Q: What is the starting design, and how does it sit on its target?
The target is an EthD domain-containing protein from Roseobacteraceae: MTVSLQVFYPTENNTTFDHAYYDTKHIAIVDEHMTPHTESVQIVKGLAGGSDMPAGFHTVATMIFKDQAALDSALAAAGPALEDIPNFFSGQPQMLIGKVQE
The binder is a nanobody: QVQLQESGGGLVQAGGSLRLSCAASGSISSFNAMDWDRQAPGKQRELVATINAKGRTNYADSVKGRFTISRDNAKNTVYLQMNSLKPEDTAVYYCNARKFSFFTPNESYWGQGTQVTVSS

Folding the sequences together gives this model.
Amino acid sequence: MTVSLQVFYPTENNTTFDHAYYDTKHIAIVDEHMTPHTESVQIVKGLAGGSDMPAGFHTVATMIFKDQAALDSALAAAGPALEDIPNFFSGQPQMLIGKVQE
Amino acid sequence: QVQLQESGGGLVQAGGSLRLSCAASGSISSFNAMDWDRQAPGKQRELVATINAKGRTNYADSVKGRFTISRDNAKNTVYLQMNSLKPEDTAVYYCNARKFSFFTPNESYWGQGTQVTVSS
């Protein structure tokens, strides 16, 4: 069963997001500790919300895993990535663990 | 649950210094970030400084080089040293603790705030 982890960085409450740091320093941390357990990693930058609304998120990271065991291994190694979040994001990340629907 | 209480605010002349303290009712070592925010009348709250669990700091551009955030985990206290104060630094200053993980719900705790007034 293919599973996913998504991390959302909301714009709500006037948060700030350092894209340059994220794209270089944070991604390097993710690539070292979490990416080896993934099938794929996709990073999406918020451009807009629906109906010409401002984007609700600065960035959304999506990781796809072969199975639950792979996800569990990535979460067990996630400490360095979680500790780094305050260096680029001033708010609370939102997280979704999901089943990838066929 | 953690309660946060700020202290050290007051009236100071431009160019002066203040040191704010944020005392926590419990351990601060498990929080991902401790923040100082400020809110001037009629304005939105803004992030001033943040320190993570490993001691790494970040600052708003408006305070870089003048303010220093620090933490003392043994005393469960976070500090904001404010130097070269300007009238535009006048605000209520709030302490905030943020906790987030994949295993537990996010938590955010706010203090009541301390007034800083900088006269010209």

A: Every structure and outcome here comes from computation, not experiment. Numbering is sequential along each chain, not by an antibody scheme. CDR1 and CDR2 sit around target Pro86 and Asn87. In CDR3, Arg98 hydrogen-bonds to the backbone of target Phe89, Ser90 and Gly91, while Phe100 and Phe102 cover a hydrophobic patch including target Leu75, Leu82, Ile85 and Met95. Each candidate mutates the binder and is compared with its parent, the best design so far.

Q: Does phenylalanine 103 to arginine, in CDR3, enhance affinity, reduce it or leave it unchanged?

A: It is predicted to enhance it, so this becomes the parent. Both side chains pack against target Leu75, but Phe100 now also reaches target Gln92, and Phe102 reaches target Val7. The flexible arginine may let the loop settle better.

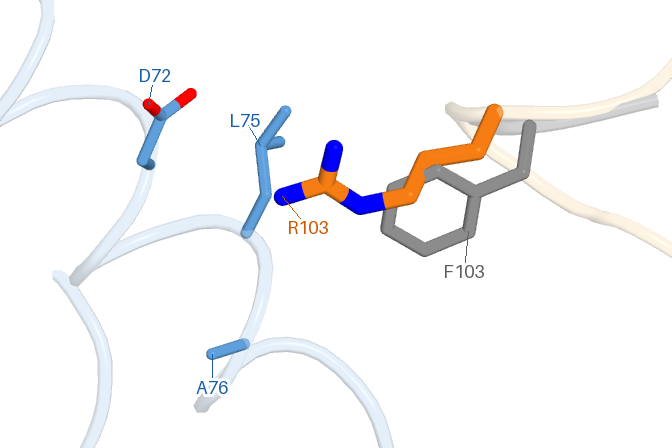
Phenylalanine 103 to arginine near target Asp72 and Leu75, with the old side chain gray, the new orange and target residues blue. Throughout, dashed lines are the polar contacts of just the one model drawn; only those that persist from model to model count as bonds in the text.

Q: Is alanine 53 to serine in CDR2, with arginine 103 to phenylalanine, likely to strengthen binding?

A: No, it probably weakens it, and the parent stays. Ser53 adds a hydrogen bond to target Glu83, but Phe102 loses target Val7. The bond apparently cannot offset undoing the earlier gain.

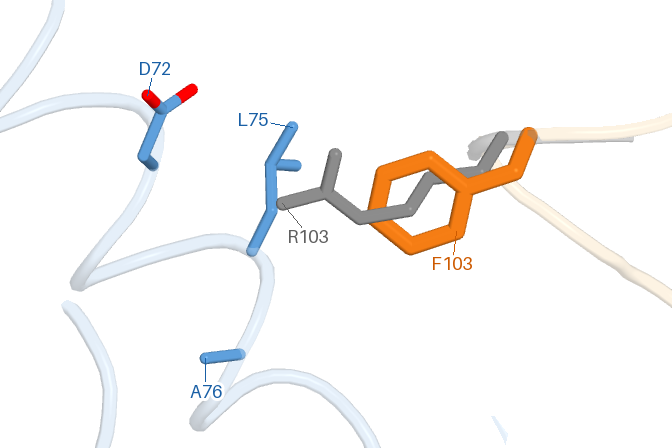
Arginine 103 to phenylalanine near target Asp72 and Leu75.

Q: True or false: with arginine 56 to methionine in CDR2 and phenylalanine 100 to tyrosine, binding falls below the parent's.

A: True, predicted binding falls sharply, so both are dropped. Met56 rests on target Asn87 as arginine did. Tyr100 packs on target Leu82 and hydrogen-bonds to its backbone but loses target Gln92, and Phe102 loses target Val7. The hydroxyl may displace the ring, though either mutation could be responsible.

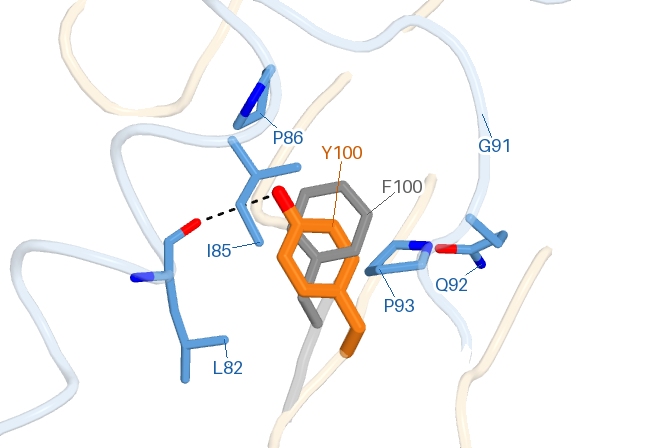
Phenylalanine 100 to tyrosine among target Leu82, Ile85, Pro86 and Pro93.

Q: Does asparagine 58 to lysine in CDR2, with arginine 103 to tyrosine, bind more tightly or more loosely?

A: Neither; predicted binding is about the same, and the parent stays. Asn58 only grazes the target, whereas lysine forms a salt bridge with target Asp18 and a hydrogen bond to the Asn87 backbone. Tyr103 keeps target Leu75, adds Ile97 and hydrogen-bonds to Asp72, but Phe102 loses target Val7. Gains and losses may cancel.

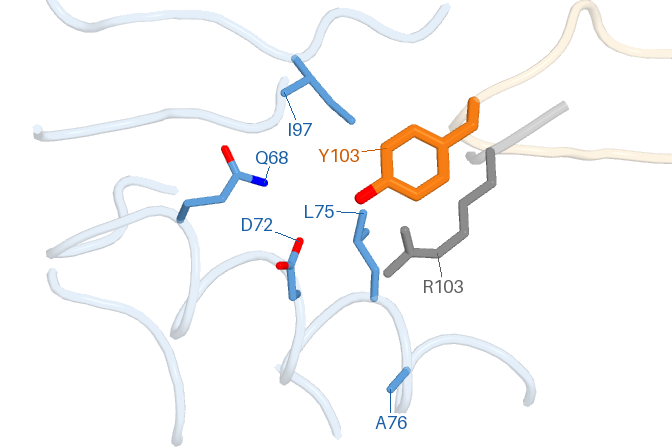
Arginine 103 to tyrosine near target Asp72, Leu75 and Ile97.

Q: How would you categorise asparagine 52 to threonine in CDR2, with phenylalanine 100 to leucine?

A: Strongly affinity-reducing, by prediction, and neither is kept. No reliable pose emerges. In the parent, Asn52 touches target Pro86 and hydrogen-bonds to Asn87, while Phe100 lies against target Ile85, Pro86, Gln92 and Pro93. Leucine may be a poor substitute for a flat ring against prolines.

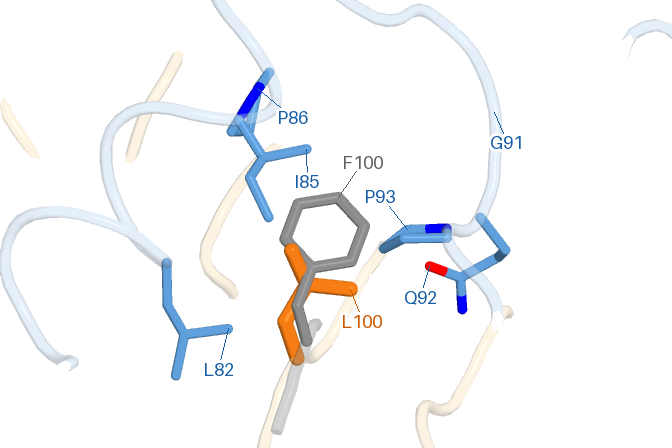
Phenylalanine 100 to leucine among target Ile85, Pro86 and Pro93.

Q: Is asparagine 52 to histidine, with phenylalanine 102 to tryptophan, likely to strengthen binding?

A: No, it probably weakens it greatly, so the parent stands. The complex cannot be modelled with confidence. Phe102 normally nestles among target Leu5, Val7, Leu75, Ala78, Leu82 and Met95. Tryptophan may overfill that pocket, or histidine may crowd target Pro86.

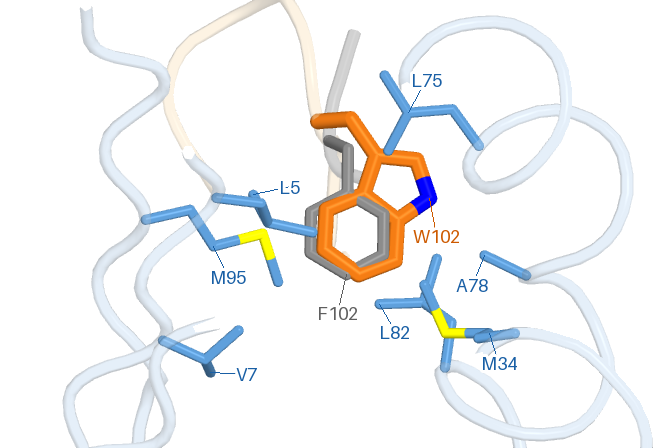
Phenylalanine 102 to tryptophan among target Leu5, Val7, Leu75, Leu82 and Met95.

Q: True or false: serine 108 to glutamine, in CDR3, binds less well than the parent.

A: True, according to the prediction, so it is set aside. Both side chains pack against target Gln92, and the contacts do not explain the loss.

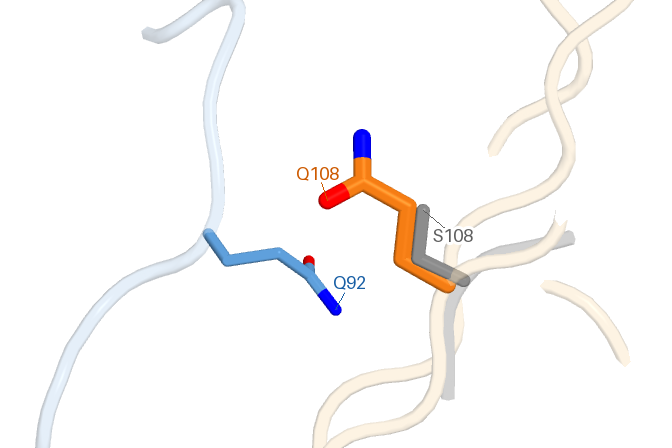
Serine 108 to glutamine beside target Gln92.

Q: Is binding tighter or looser with asparagine 32 to aspartate in CDR1 and arginine 98 to tyrosine?

A: Far looser, as modelled, and both are discarded. There is no dependable pose. Asn32 only skims target Leu82, Glu83 and Pro86, though aspartate could repel Glu83. The likelier cause is Tyr98, which cannot reproduce arginine's spread of hydrogen bonds to the target backbone from Phe89 to Gly91.

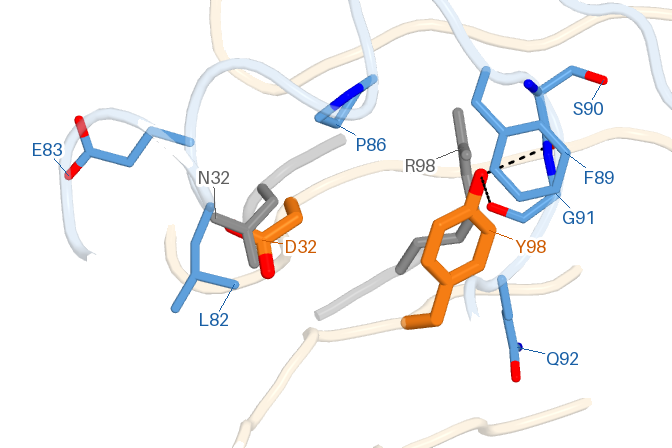
Arginine 98 to tyrosine and asparagine 32 to aspartate, with target Glu83, Pro86 and Phe89 to Gln92.

Q: Which category fits asparagine 52 to threonine with asparagine 58 to lysine?

A: Affinity-enhancing, by prediction, and both carry forward. Thr52 keeps target Pro86 but gives up the hydrogen bond to Asn87. The long, positive Lys58 again reaches target Asp18 and bonds to the Asn87 backbone, plausibly supplying the gain. Since Thr52 is tolerated here, Leu100 probably caused the earlier collapse.

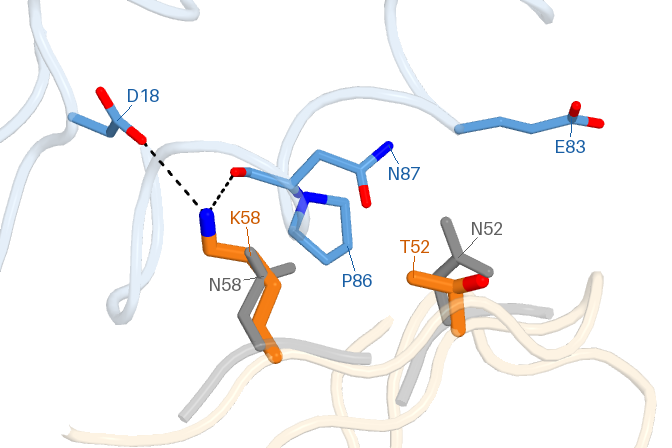
Asparagine 58 to lysine and asparagine 52 to threonine near target Asp18, Pro86 and Asn87.

Q: Is threonine 50 to asparagine in CDR2, with lysine 58 to serine, likely to strengthen binding?

A: No, it probably weakens it greatly, and the parent remains. Asn50 hydrogen-bonds to the backbone of target Pro86, which threonine only brushes. But the short Ser58 loses both target Asp18 and Asn87, which may outweigh that bond.

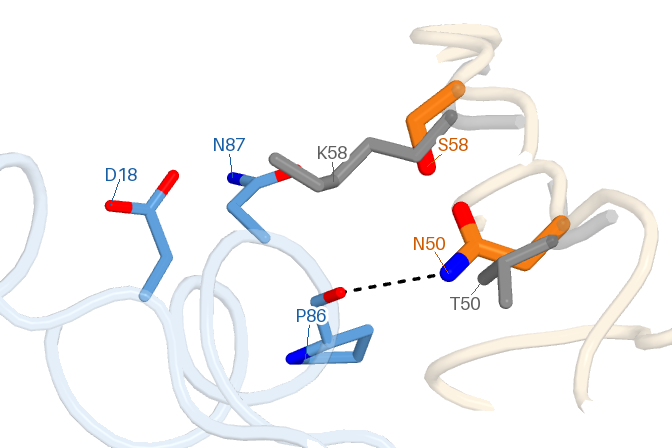
Lysine 58 to serine and threonine 50 to asparagine near target Asp18, Pro86 and Asn87.

Q: True or false: arginine 56 to threonine, with serine 108 to glutamine, binds less well than the parent.

A: False; predicted binding improves, making this the parent. Thr56 hardly meets target Asn87, to which arginine hydrogen-bonds, and Gln108 rests on target Gln92 as serine did. These contacts do not explain the gain. Gln108 alone was unfavorable in an earlier parent, which hints at Thr56 or at a dependence on context.

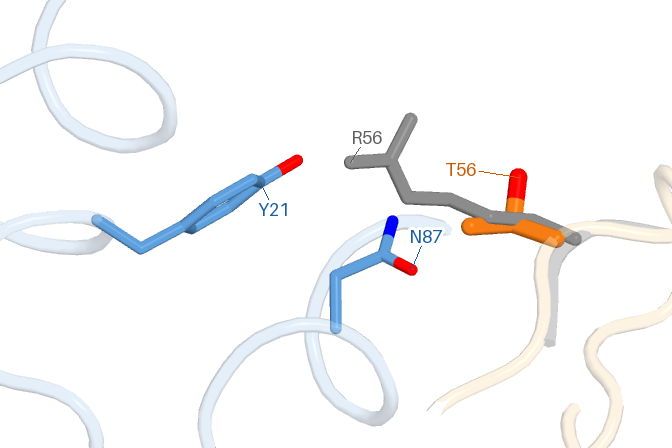
Arginine 56 to threonine near target Tyr21 and Asn87.

Q: Do lysine 99 to histidine in CDR3 and phenylalanine 102 to serine tighten or loosen binding?

A: They are expected to loosen it, so neither stays. His99 loses lysine's faint contact with target Gln92. Ser102 leaves the hydrophobic pocket, only grazing target Asp72, Leu75 and Ile97. The pose shifts: binder Asp35 and Asp37 hydrogen-bond to target Gln92, while binder Ala33 loses target Pro86. Removing the ring probably removes an anchor.

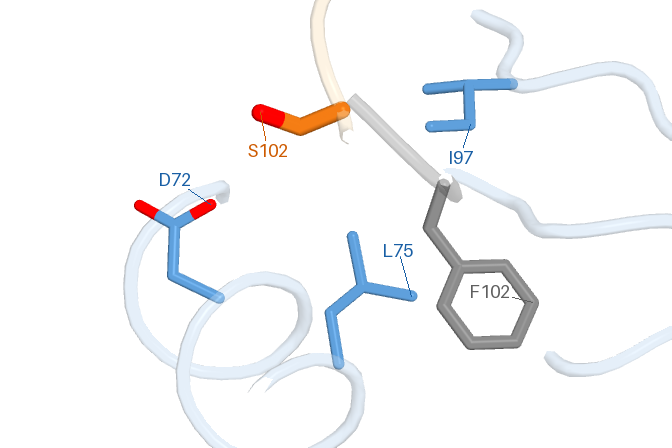
Phenylalanine 102 to serine near target Asp72, Leu75 and Ile97, with the old binder laid onto the new pose.

Q: How would you categorise lysine 54 to arginine in CDR2, with arginine 98 to tyrosine?

A: Predicted to be strongly affinity-reducing, so the parent holds. No convincing pose appears. Arg54 keeps the charge that lysine uses to pair with target Glu83, so suspicion again falls on Tyr98 and the lost backbone bonds.

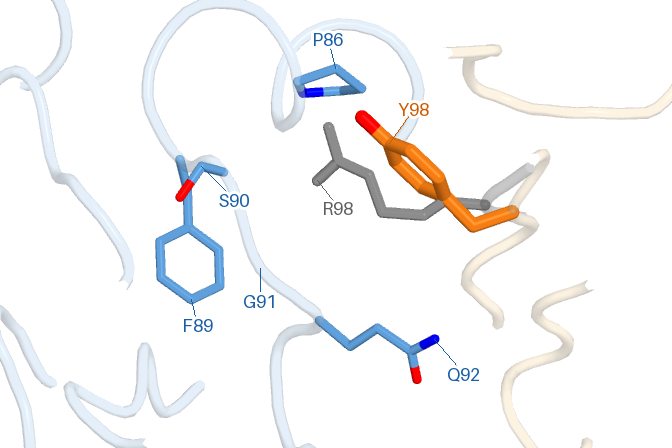
Arginine 98 to tyrosine beside target Phe89, Ser90, Gly91 and Gln92.

Q: Is lysine 54 to glycine, with serine 101 to aspartate in CDR3, likely to strengthen binding?

A: No, it probably weakens it, and both are dropped. Gly54 loses the salt bridge to target Glu83. Asp101, like serine, only skims target Leu82 and Met95, while Phe100 trades target Gln92 for Leu82. The lost bridge or a charge beside hydrophobic residues could be the cost.

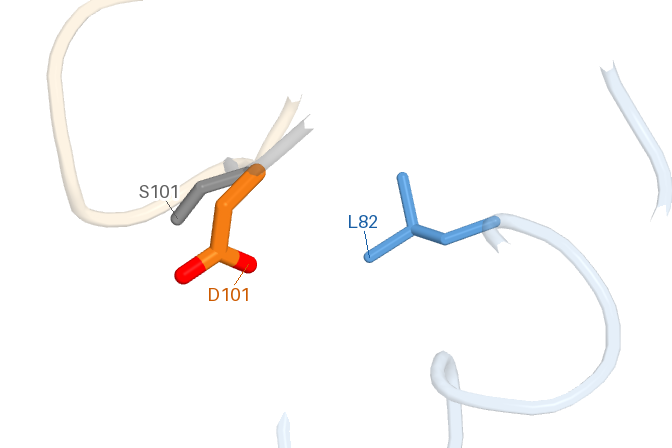
Serine 101 to aspartate near target Leu82.

Q: True or false: threonine 56 to aspartate, with serine 101 to tyrosine, binds less well than the parent.

A: False; it is predicted to bind better and becomes the parent. Asp56 packs against target Asn87 and accepts a hydrogen bond from it, a plausible gain over threonine's faint touch. Tyr101, like serine, scarcely contacts target Leu82 and Met95. Arg103 gains target Ile97, while Lys54 loses its bridge to target Glu83 and Phe102 loses target Val7, so neither lost contact seems essential.

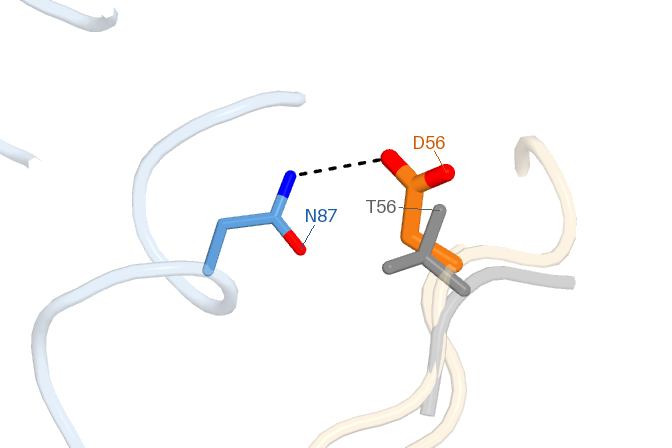
Threonine 56 to aspartate beside target Asn87.

Q: Is binding tighter or looser with lysine 54 to leucine and phenylalanine 100 to tryptophan?

A: Much looser, by prediction, so neither is kept. No trustworthy pose results. Lys54 now only brushes target Glu83, so the likelier problem is tryptophan's bulk where Phe100 fits against target Ile85, Pro86 and Pro93.

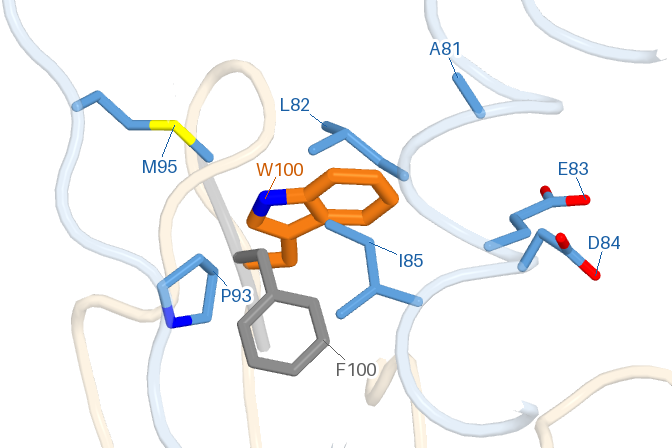
Phenylalanine 100 to tryptophan near target Leu82, Ile85 and Pro93, with the variant laid onto the earlier pose.

Q: Which category fits arginine 98 to serine with tyrosine 101 to tryptophan?

A: Strongly affinity-reducing in the model, and the parent stays. The binder cannot be placed reliably. Serine is probably too short to reach the target backbone that Arg98 holds, though a bulkier ring near target Leu82 may contribute.

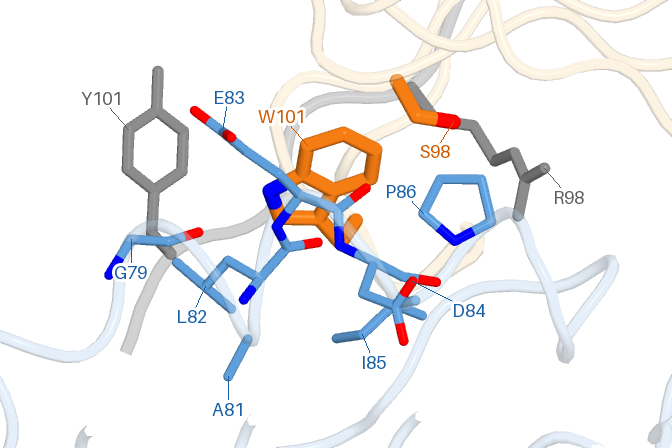
Arginine 98 to serine and tyrosine 101 to tryptophan near target Leu82, Ile85 and Pro86, with the variant laid onto the earlier pose.

Q: Which design is best overall?

A: The one carrying Thr52, Asp56, Lys58, Tyr101, Arg103 and Gln108, predicted to bind far better than the start, with a confidently modelled interface. Its sequence is: QVQLQESGGGLVQAGGSLRLSCAASGSISSFNAMDWDRQAPGKQRELVATITAKGDTKYADSVKGRFTISRDNAKNTVYLQMNSLKPEDTAVYYCNARKFYFRTPNEQYWGQGTQVTVSS

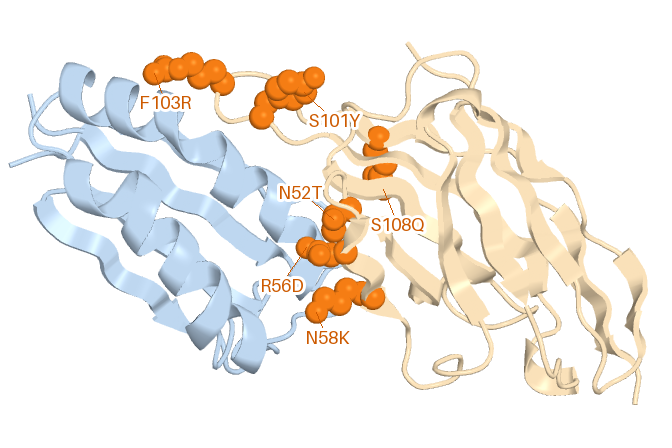
The final complex, with the target pale blue, the binder pale orange and side chains differing from the start as orange spheres.

Q: What does this target want from a binder?

A: The predictions favor a CDR3 core of Arg98 to hydrogen-bond the backbone of target Phe89 to Gly91, Phe100 against target Ile85, Pro86 and Pro93, and Phe102 in the pocket lined by target Leu5, Leu75, Leu82 and Met95. Every candidate altering that core fares worse, although each also carries another mutation.

Around it, they favor arginine at 103, which in the final model pairs with target Asp72 and packs on Ile97. CDR2 does best with compact Thr52 on target Pro86, a short hydrogen-bond acceptor at 56 for target Asn87, and a long lysine at 58, which ends up packing on Asn87 without its earlier bridge to Asp18. The contributions of Tyr101 and Gln108 remain unclear.

The predictions argue against replacing Arg98, changing the size or polarity of either core phenylalanine, or shortening Lys58. An added hydrogen bond is no guarantee of better predicted binding.